# DUF892 family protein: substitutions in a two-helix minibinder

The target is a DUF892 family protein from the Terrabacteria group.

Target sequence: MSTTFNTLEEKFLGQLPLVYFSEQQFAEALGKMSANATDPMLKSGLQKHLEETKQHATNLETVFFKLGRKPETEKCPICLGLVASGETAMKSAGTDALRDASIVGSSVLVEHYEMAAYKGLVAQAEALGMTEIAGILKGNLQQEEQTAQRLENAAPMMMQKAA

Starting binder sequence: MRSRAELDAAERRLERVRAVVLLFLRTTRGQLRYFGARLADDPDDDQLRALVAALRPAARFYQRQVDQLEREIEEVRRRKAA

Predicted starting complex, target first:
Amino acid sequence: MSTTFNTLEEKFLGQLPLVYFSEQQFAEALGKMSANATDPMLKSGLQKHLEETKQHATNLETVFFKLGRKPETEKCPICLGLVASGETAMKSAGTDALRDASIVGSSVLVEHYEMAAYKGLVAQAEALGMTEIAGILKGNLQQEEQTAQRLENAAPMMMQKAA
Amino acid sequence: MRSRAELDAAERRLERVRAVVLLFLRTTRGQLRYFGARLADDPDDDQLRALVAALRPAARFYQRQVDQLEREIEEVRRRKAA
Repeated sequence: MSTTFNTLEEKFLGQLPLVYFSEQQFAEALGKMSANATDPMLKSGLQKHLEETKQHATNLETVFFKLGRKPETEKCPICLGLVASGETAMKSAGTDALRDASIVGSSVLVEHYEMAAYKGLVAQAEALGMTEIAGILKGNLQQEEQTAQRLENAAPMMMQKAA
Repeated sequence: MRSRAELDAAERRLERVRAVVLLFLRTTRGQLRYFGARLADDPDDDQLRALVAALRPAARFYQRQVDQLEREIEEVRRRKAA
């Protein structure tokens, strides 16, 4: 499955379809998590982030356009595994409160995954001199960082409710 | 101040919360060991690197909650002994 890249530019361009695919998959997952969440603040926060994630996908389309390319996706096994793991955790929860806690836990992991992915893309875009593209990617990164903080702040109460 | 029965109930509740958080911590640490070994075998997989990079702060996040709960449990136990 791995493709060999001989330049930083090839590596950057090869990653964009994987990240674009991932944002689409995570948006779908956020819809399901929002529907299954019980706590109103968690549900509202997931819905807000669903809209942010759709905007991230649109921002990536803009990045493709600025590179003279059409938006395209490539299946990411890691992303699919994260989505599947989150769905299993929701399904395995025997109470509404434990389900909410499991949703928060899965979401925290996804947010850190996206932060790491975007940090890599930003660093690559900067090294390649793609200042405008790097700015767009930084915007997505900043929203992932903010969401991770909100979820981590909510998690102690979700865990207390689940106990 | 709370009665002994109320302190006993508070301690049991905190212990149940700790057990829930420990489940998430142990799961995250298992994932970190497994995917960390896979990354060592395929160090150029950027998506796997991103996943492993995410598991570390996730584990630290759960560890901080356990530490806080253990401090709270110790405080309740201290009040029960007073």

Every structure described here, and every gain, loss or neutral effect, is a computed estimate and not a laboratory measurement.

## D to G at position 46, Q to M at position 47, Y to N at position 62

These three mutations fall on the binder's second helix. D46 forms a salt bridge with target K11 and a hydrogen bond with target Q15. Q47 lies against L18, C76 and I78 of the target, while Y62 only grazes G105 and M159. The model suggests that the triple mutation leaves affinity for the target far lower than before, so the starting design remains the running best. No clear interface is predicted for the variant. Losing the charge that faces K11 is a plausible contributor, but the three effects cannot be separated.

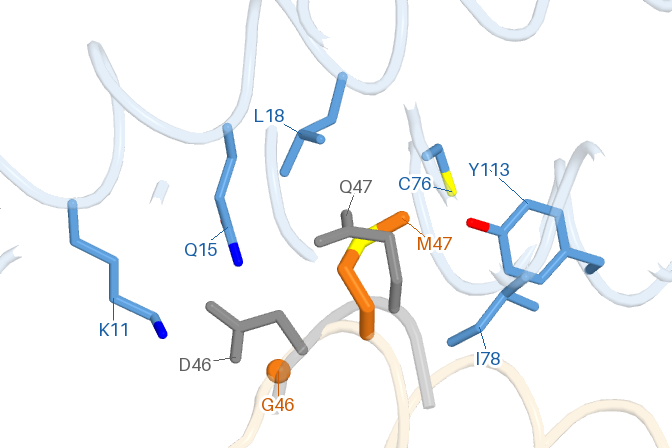
D46G and Q47M, shown with target residues K11, Q15, L18, C76, I78 and Y113. These views use one predicted model apiece and draw its polar contacts as dashes; some don't hold up in repeat predictions, and the text doesn't count them.

## V to L at position 17

V17, on the binder's first helix, rests against target M159, Q160 and A163. The mutation lengthens a hydrophobic side chain without changing its character. Predicted affinity of the binder for the target following V to L, with the running best as reference, decreases, and V17 is retained. L17 is modelled against the same three residues, so the contacts do not explain the loss.

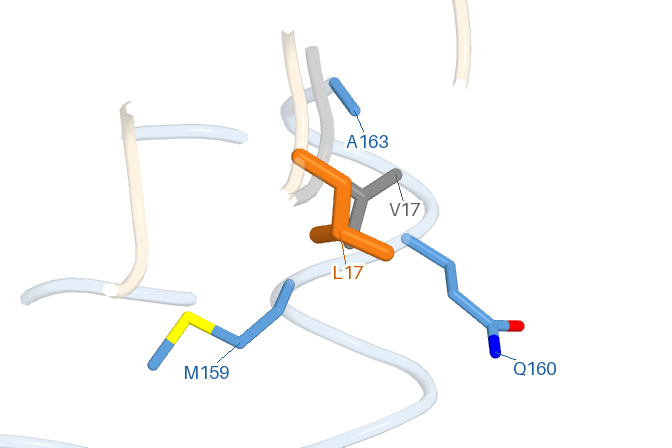
V17L, shown with target residues M159, Q160 and A163.

## F to D at position 61

F61, on the second helix, places an aromatic ring against target E152 and A155. The mutation replaces it with a shorter, negatively charged side chain. In the D61 variant, the binder's predicted hold on the target is much weaker, and the running best does not change. The model gives no clear interface to inspect. A likely reason is that D61 gives up hydrophobic contact and brings a negative charge towards E152, which is also acidic.

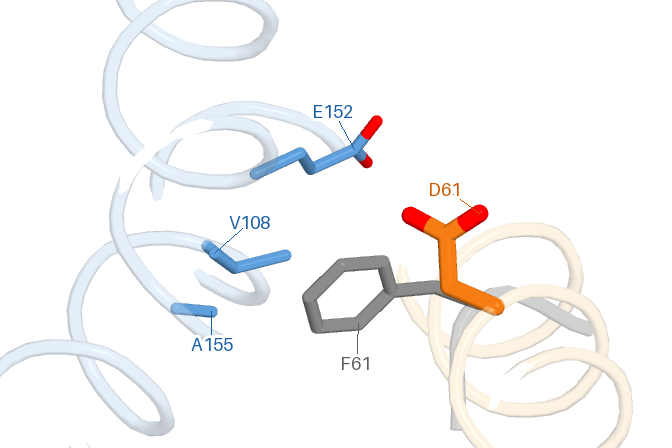
F61D, laid onto the earlier design's pose, with target residues V108, E152 and A155.

## F to N at position 24, D to Q at position 42, R to H at position 64

F24, on the first helix, sits against target A101, S102 and M159. D42, in the loop between the helices, lightly touches target S2, and R64, on the second helix, lightly touches target E152. The model suggests that the three mutations together leave affinity for the target far lower than before; none is carried forward. No well-defined interface is predicted. F24 has the most contact to lose, which may matter, but this design cannot apportion the effect.

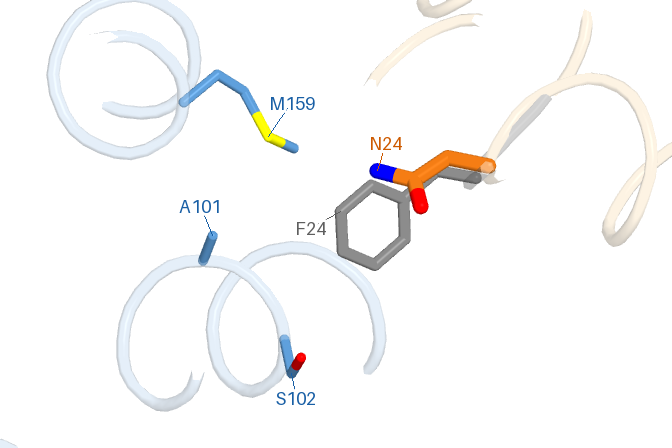
F24N, laid onto the earlier design's pose, with target residues A101, S102 and M159.

## Q to Y at position 65

Q65 lies on the second helix and makes only slight contact with target A155, P156 and M159. The mutation introduces a larger, aromatic side chain that still carries a polar group. Predicted affinity of the binder for the target following Q to Y, with the running best as reference, increases, and Y65 enters the running best. Y65 now rests against P156 and M159, with hydrogen bonds to the backbone of P156 and to Q160. Nearby, V20 gains contact with A163 and Y62 with M159, while V17 loses M159. The added aromatic surface and hydrogen bonding probably account for the gain.

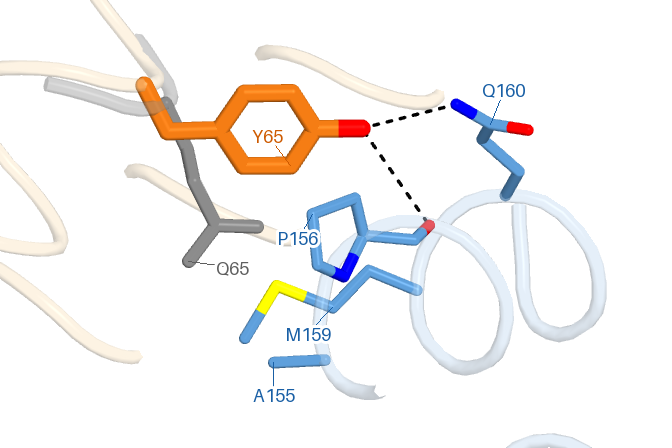
Q65Y, shown with target residues A155, P156, M159 and Q160.

## F to L at position 61

F61 still lies against target E152 and A155. This mutation keeps the position hydrophobic but removes the aromatic ring. In the L61 variant, the binder's predicted hold on the target is about the same, and F61 is kept. L61 contacts V108 and E152, and binder R13 gains a hydrogen bond to the backbone of target Q160. Leucine's hydrophobic character may be enough to stand in for the ring.

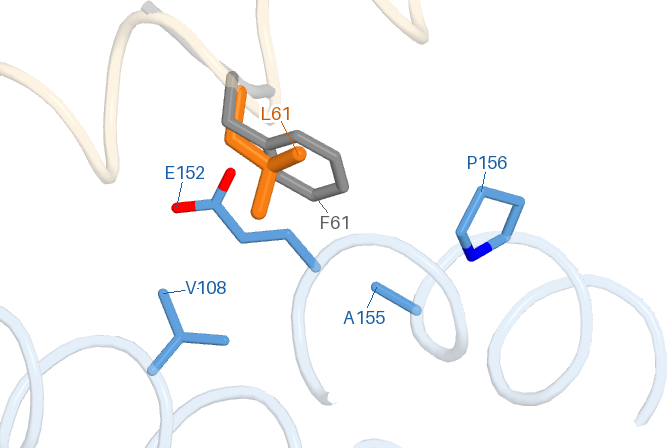
F61L, shown with target residues V108, E152, A155 and P156.

## A to Q at position 54

A54, on the second helix, fits against target H112 and Y113. The mutation puts a longer, polar side chain in place of a methyl group. The model suggests that A to Q leaves affinity for the target far lower than before, and A54 stays. The predicted interface is too uncertain to read. The probable difficulty is size: alanine makes close contact here, and glutamine needs more room.

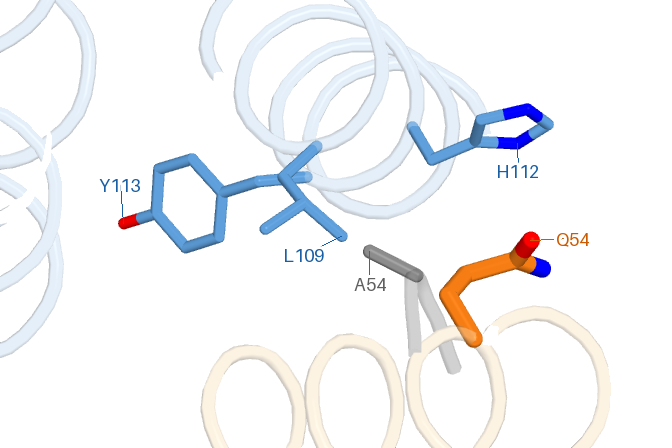
A54Q, shown with target residues L109, H112 and Y113.

## L to Q at position 48

L48, on the second helix, only brushes target I78. The mutation exchanges a hydrophobic side chain for a polar one of similar length. Predicted affinity of the binder for the target following L to Q, with the running best as reference, decreases, and L48 is kept. Q48 touches I78 as lightly as before, but neighboring L51 loses its contact with target L82. A polar group probably suits the surroundings of I78 less well.

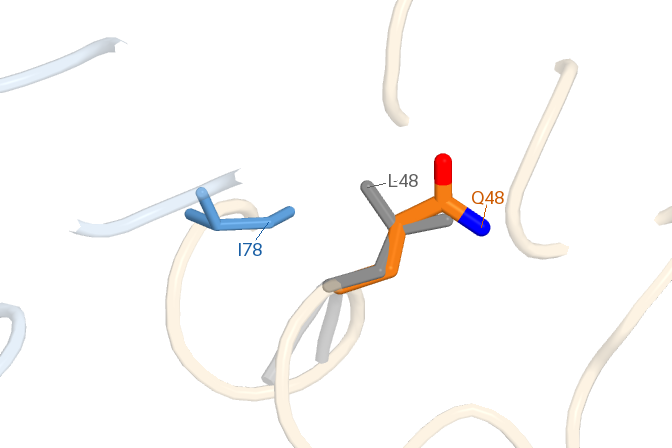
L48Q, shown with target residue I78.

## A to I at position 53, A to L at position 58, R to Q at position 60

All three positions are on the second helix. A53 slightly touches target A116, while A58 and R60 have no steady target contact. In the triple variant, the binder's predicted hold on the target is stronger, and all three mutations join the running best. I53 now rests against A116 and L58 against V108 and L109; Q60 still has no steady contact. L48 gains I78 and L51 gains L109. The larger hydrophobic side chains plausibly help, though the individual contributions remain unresolved.

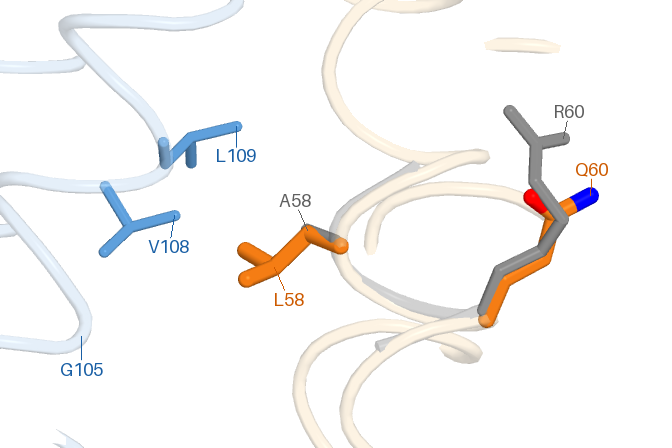
A58L and R60Q, shown with target residues G105, V108 and L109.

## F to Q at position 24, Q to L at position 47, L to V at position 58

In the running best, F24 contacts target A101, S102 and M159; Q47 contacts L18, C76 and I78; and L58 contacts V108 and L109. The model suggests that the three mutations together leave affinity for the target lower than before, so none is adopted. Q24 retains only a light touch on M159, and L47 keeps L18 alone. V58 meets L109 and H112, and A50 gains A116 and A117. The contacts lost at positions 24 and 47 may outweigh these gains, but the design does not isolate either.

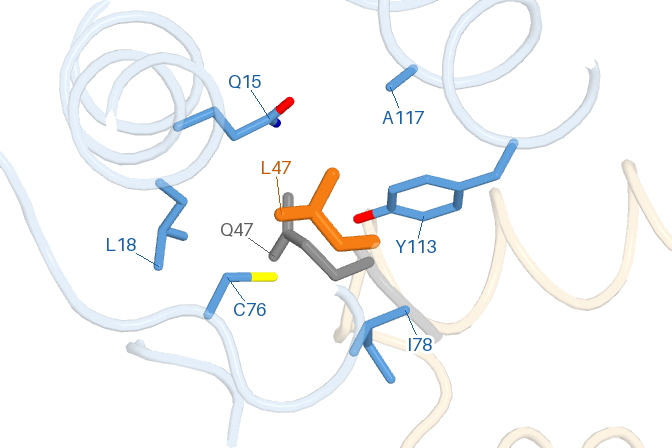
Q47L, shown with target residues Q15, L18, C76, I78, Y113 and A117.

## L to A at position 51

L51, on the second helix, touches target I78, L82, L109 and Y113. The mutation cuts this side chain back to a methyl group. Predicted affinity of the binder for the target following L to A, with the running best as reference, decreases, and L51 remains. A51 reaches only Y113, although F24 gains contact with target L98. Loss of hydrophobic surface is the likely cause.

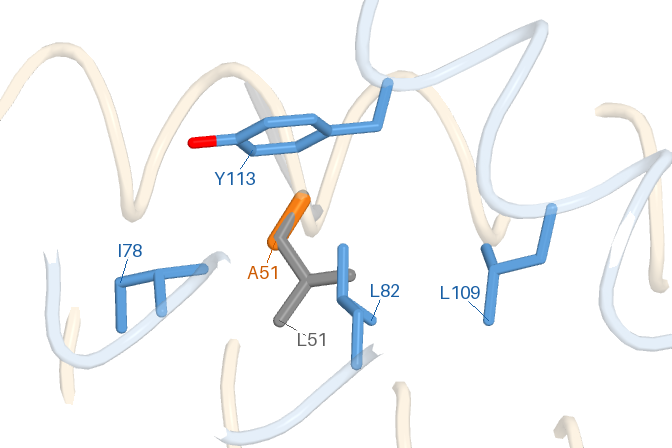
L51A, shown with target residues I78, L82, L109 and Y113.

## D to L at position 46

D46 pairs with target K11 through a salt bridge and with target Q15 through a hydrogen bond. Leucine is similar in size but has neither charge nor hydrogen-bonding groups in its side chain. In the L46 variant, the binder's predicted hold on the target is weaker, and D46 is retained. L46 still lies against K11 and Q15, but both polar interactions are gone, and Q47 loses L18. Binder R49 no longer sits near the like-charged K11, yet that relief does not compensate. The missing opposite charge is the simplest explanation.

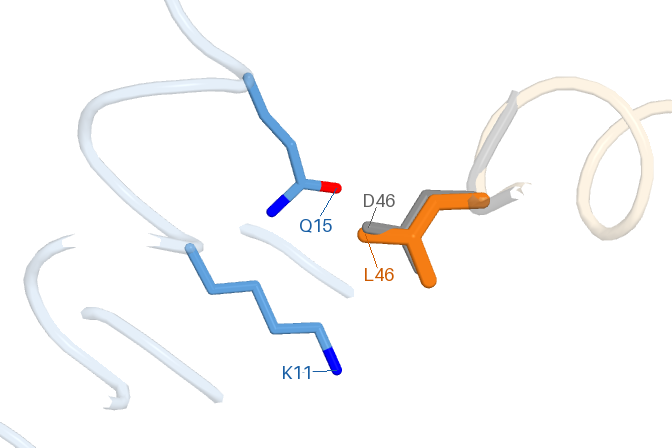
D46L, shown with target residues K11 and Q15.

## Q to E at position 31, A to E at position 54, F to D at position 61

Q31, on the first helix, lightly touches target S85 and L109. A54 contacts H112 and Y113, and F61 contacts E152 and A155. The model suggests that these three acidic mutations together leave affinity for the target far lower than before; the running best stands. E31 forms a hydrogen bond with S85, and E54 forms one with H112 plus a salt bridge with K119. D61 has no steady contact, and A50 loses Y113. The new polar interactions evidently do not make up for the whole change, in which the lost hydrophobic contact at position 61 is a likely factor.

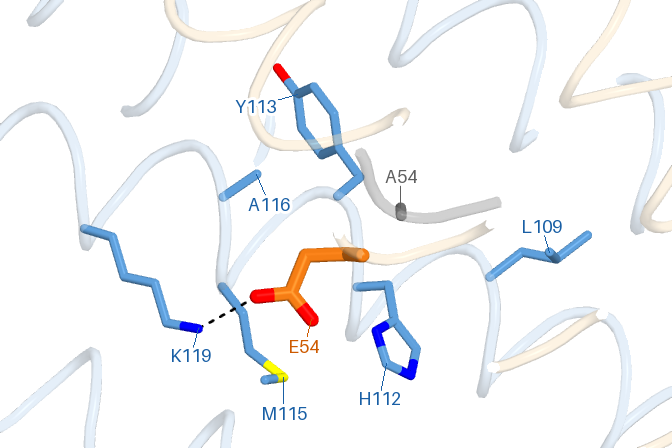
A54E, shown with target residues L109, H112, Y113, M115, A116 and K119.

## Y to W at position 62

Y62 rests against target M159. The mutation substitutes a larger aromatic side chain. Predicted affinity of the binder for the target following Y to W, with the running best as reference, is maintained, and Y62 is kept. W62 contacts both G105 and M159. Elsewhere, V17 gains M159, whereas V20 loses M159 and A163, and F24 exchanges A101 for G105. These gains and losses may roughly cancel.

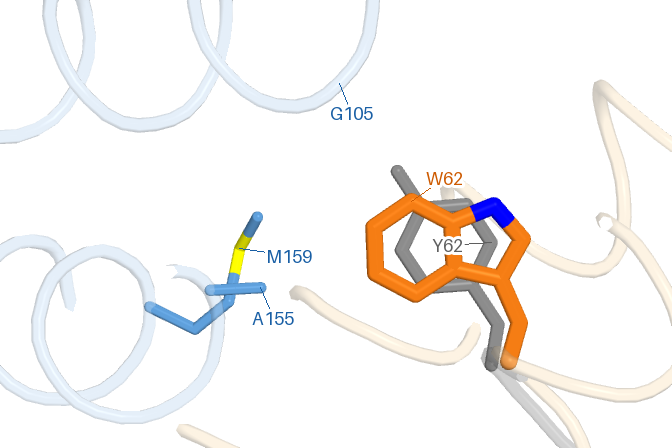
Y62W, shown with target residues G105, A155 and M159.

## Y to H at position 62

Here the same tyrosine, again against target M159, gives way to a smaller and more polar ring. In the H62 variant, the binder's predicted hold on the target is weaker, and Y62 stays. H62 only skims M159. Its smaller, more polar ring probably offers this methionine less favorable contact.

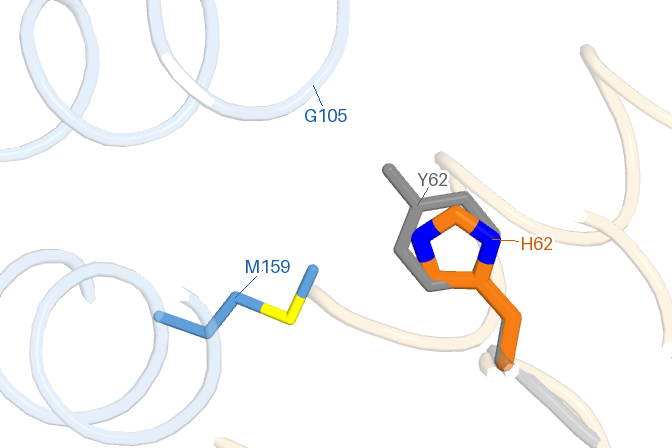
Y62H, shown with target residues G105 and M159.

## L to V at position 58

L58 lies against target V108 and L109. The mutation shortens the side chain while keeping it hydrophobic. The model suggests that L to V leaves affinity for the target higher than before, and V58 enters the running best. V58 contacts V108, L109 and H112, while A50 gains A116 and A117 and L51 loses L82. The more compact side chain may simply fit better here. Since V58 alone is predicted to help, the earlier combination containing it probably suffers from its changes at positions 24 and 47, singly or together.

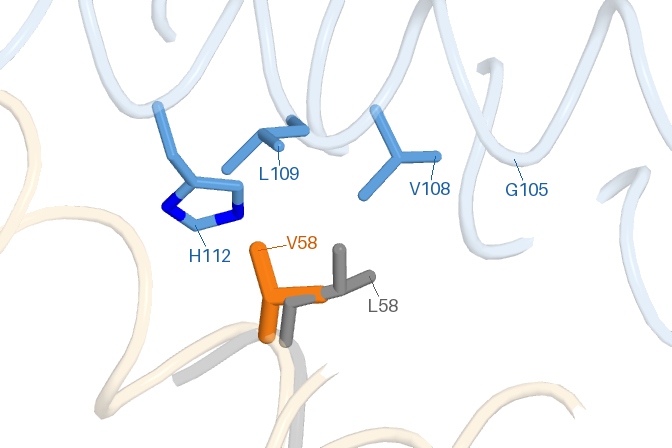
L58V, shown with target residues G105, V108, L109 and H112.

## L to A at position 51, with V58 present

With V58 in place, L51 contacts target I78, L109 and Y113. The mutation again reduces it to a methyl group. Predicted affinity of the binder for the target following L to A, with the running best as reference, decreases greatly, and L51 is retained. A51 keeps only Y113, so the loss of hydrophobic contact is again the likely reason.

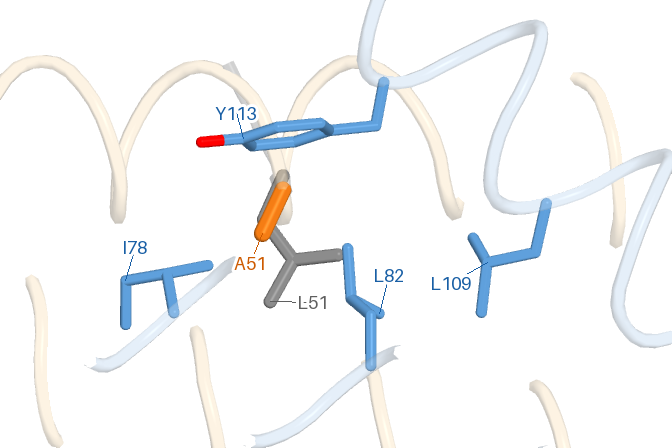
L51A in the V58 design, shown with target residues I78, L82, L109 and Y113.

## F to V at position 24

F24 now lies against target A101, S102, G105 and M159. Valine is hydrophobic too, but smaller and not aromatic. In the V24 variant, the binder's predicted hold on the target is weaker, and F24 remains. V24 only lightly meets M159. V20 loses A163, V21 loses M159 and V58 loses V108, although Y65 gains a hydrogen bond to the backbone of P156. Valine is probably too small to replace the contact made by phenylalanine.

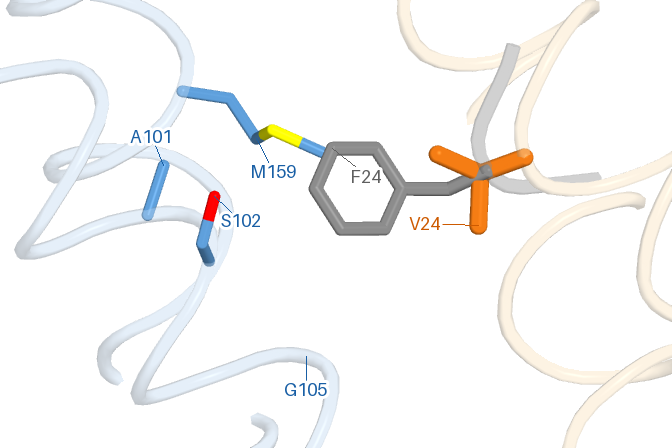
F24V, shown with target residues A101, S102, G105 and M159.

## The overall best design

The overall best design is the one with V58, which also carries I53, Q60 and Y65. Its predicted affinity is far higher than that of the starting design.

Final binder sequence: MRSRAELDAAERRLERVRAVVLLFLRTTRGQLRYFGARLADDPDDDQLRALVIALRPVAQFYQRYVDQLEREIEEVRRRKAA

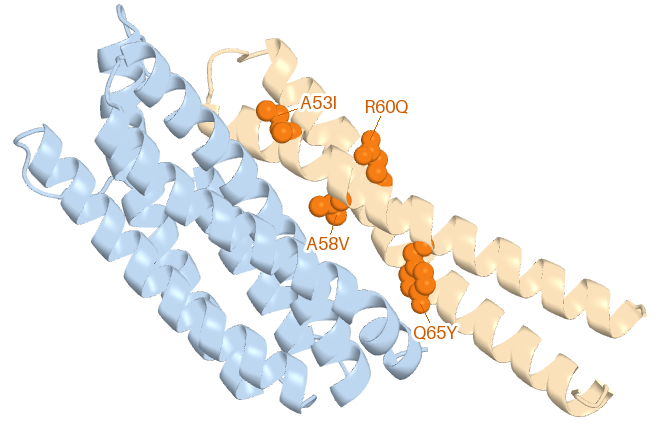
The whole final complex, with the target in pale blue, the binder in pale orange and the side chains that differ from the start as orange spheres.

## What this target wants from a binder

The predictions favor a mainly hydrophobic interface with a few well-placed polar contacts. On the first helix, position 24 favors phenylalanine: valine alone is predicted to weaken binding, and the polar replacements fare poorly in combinations. Valine is preferred to leucine at position 17, for reasons the contacts do not show.

On the second helix, leucine is favored at positions 48 and 51, near I78. Position 58 favors a compact hydrophobic side chain, with valine ahead of leucine against V108, L109 and H112. Position 61 accepts phenylalanine or leucine but not aspartate near E152. Position 62 accepts tyrosine or tryptophan against M159, with histidine predicted to be worse. Tyrosine at position 65 combines aromatic contact with hydrogen bonding around P156 and Q160.

Aspartate at position 46 suits K11 and Q15 better than leucine does. Alanine is favored at position 54, where glutamine is strongly disfavored; glutamate also appears in a much weaker design, though alongside other changes. The cases for glutamine at position 47, isoleucine at position 53 and glutamine at position 60 are less certain, because each rests only on combined mutations.

Overall, the predictions advise against trimming the large hydrophobic side chains at positions 24 and 51, enlarging position 54, or placing an acid at position 61.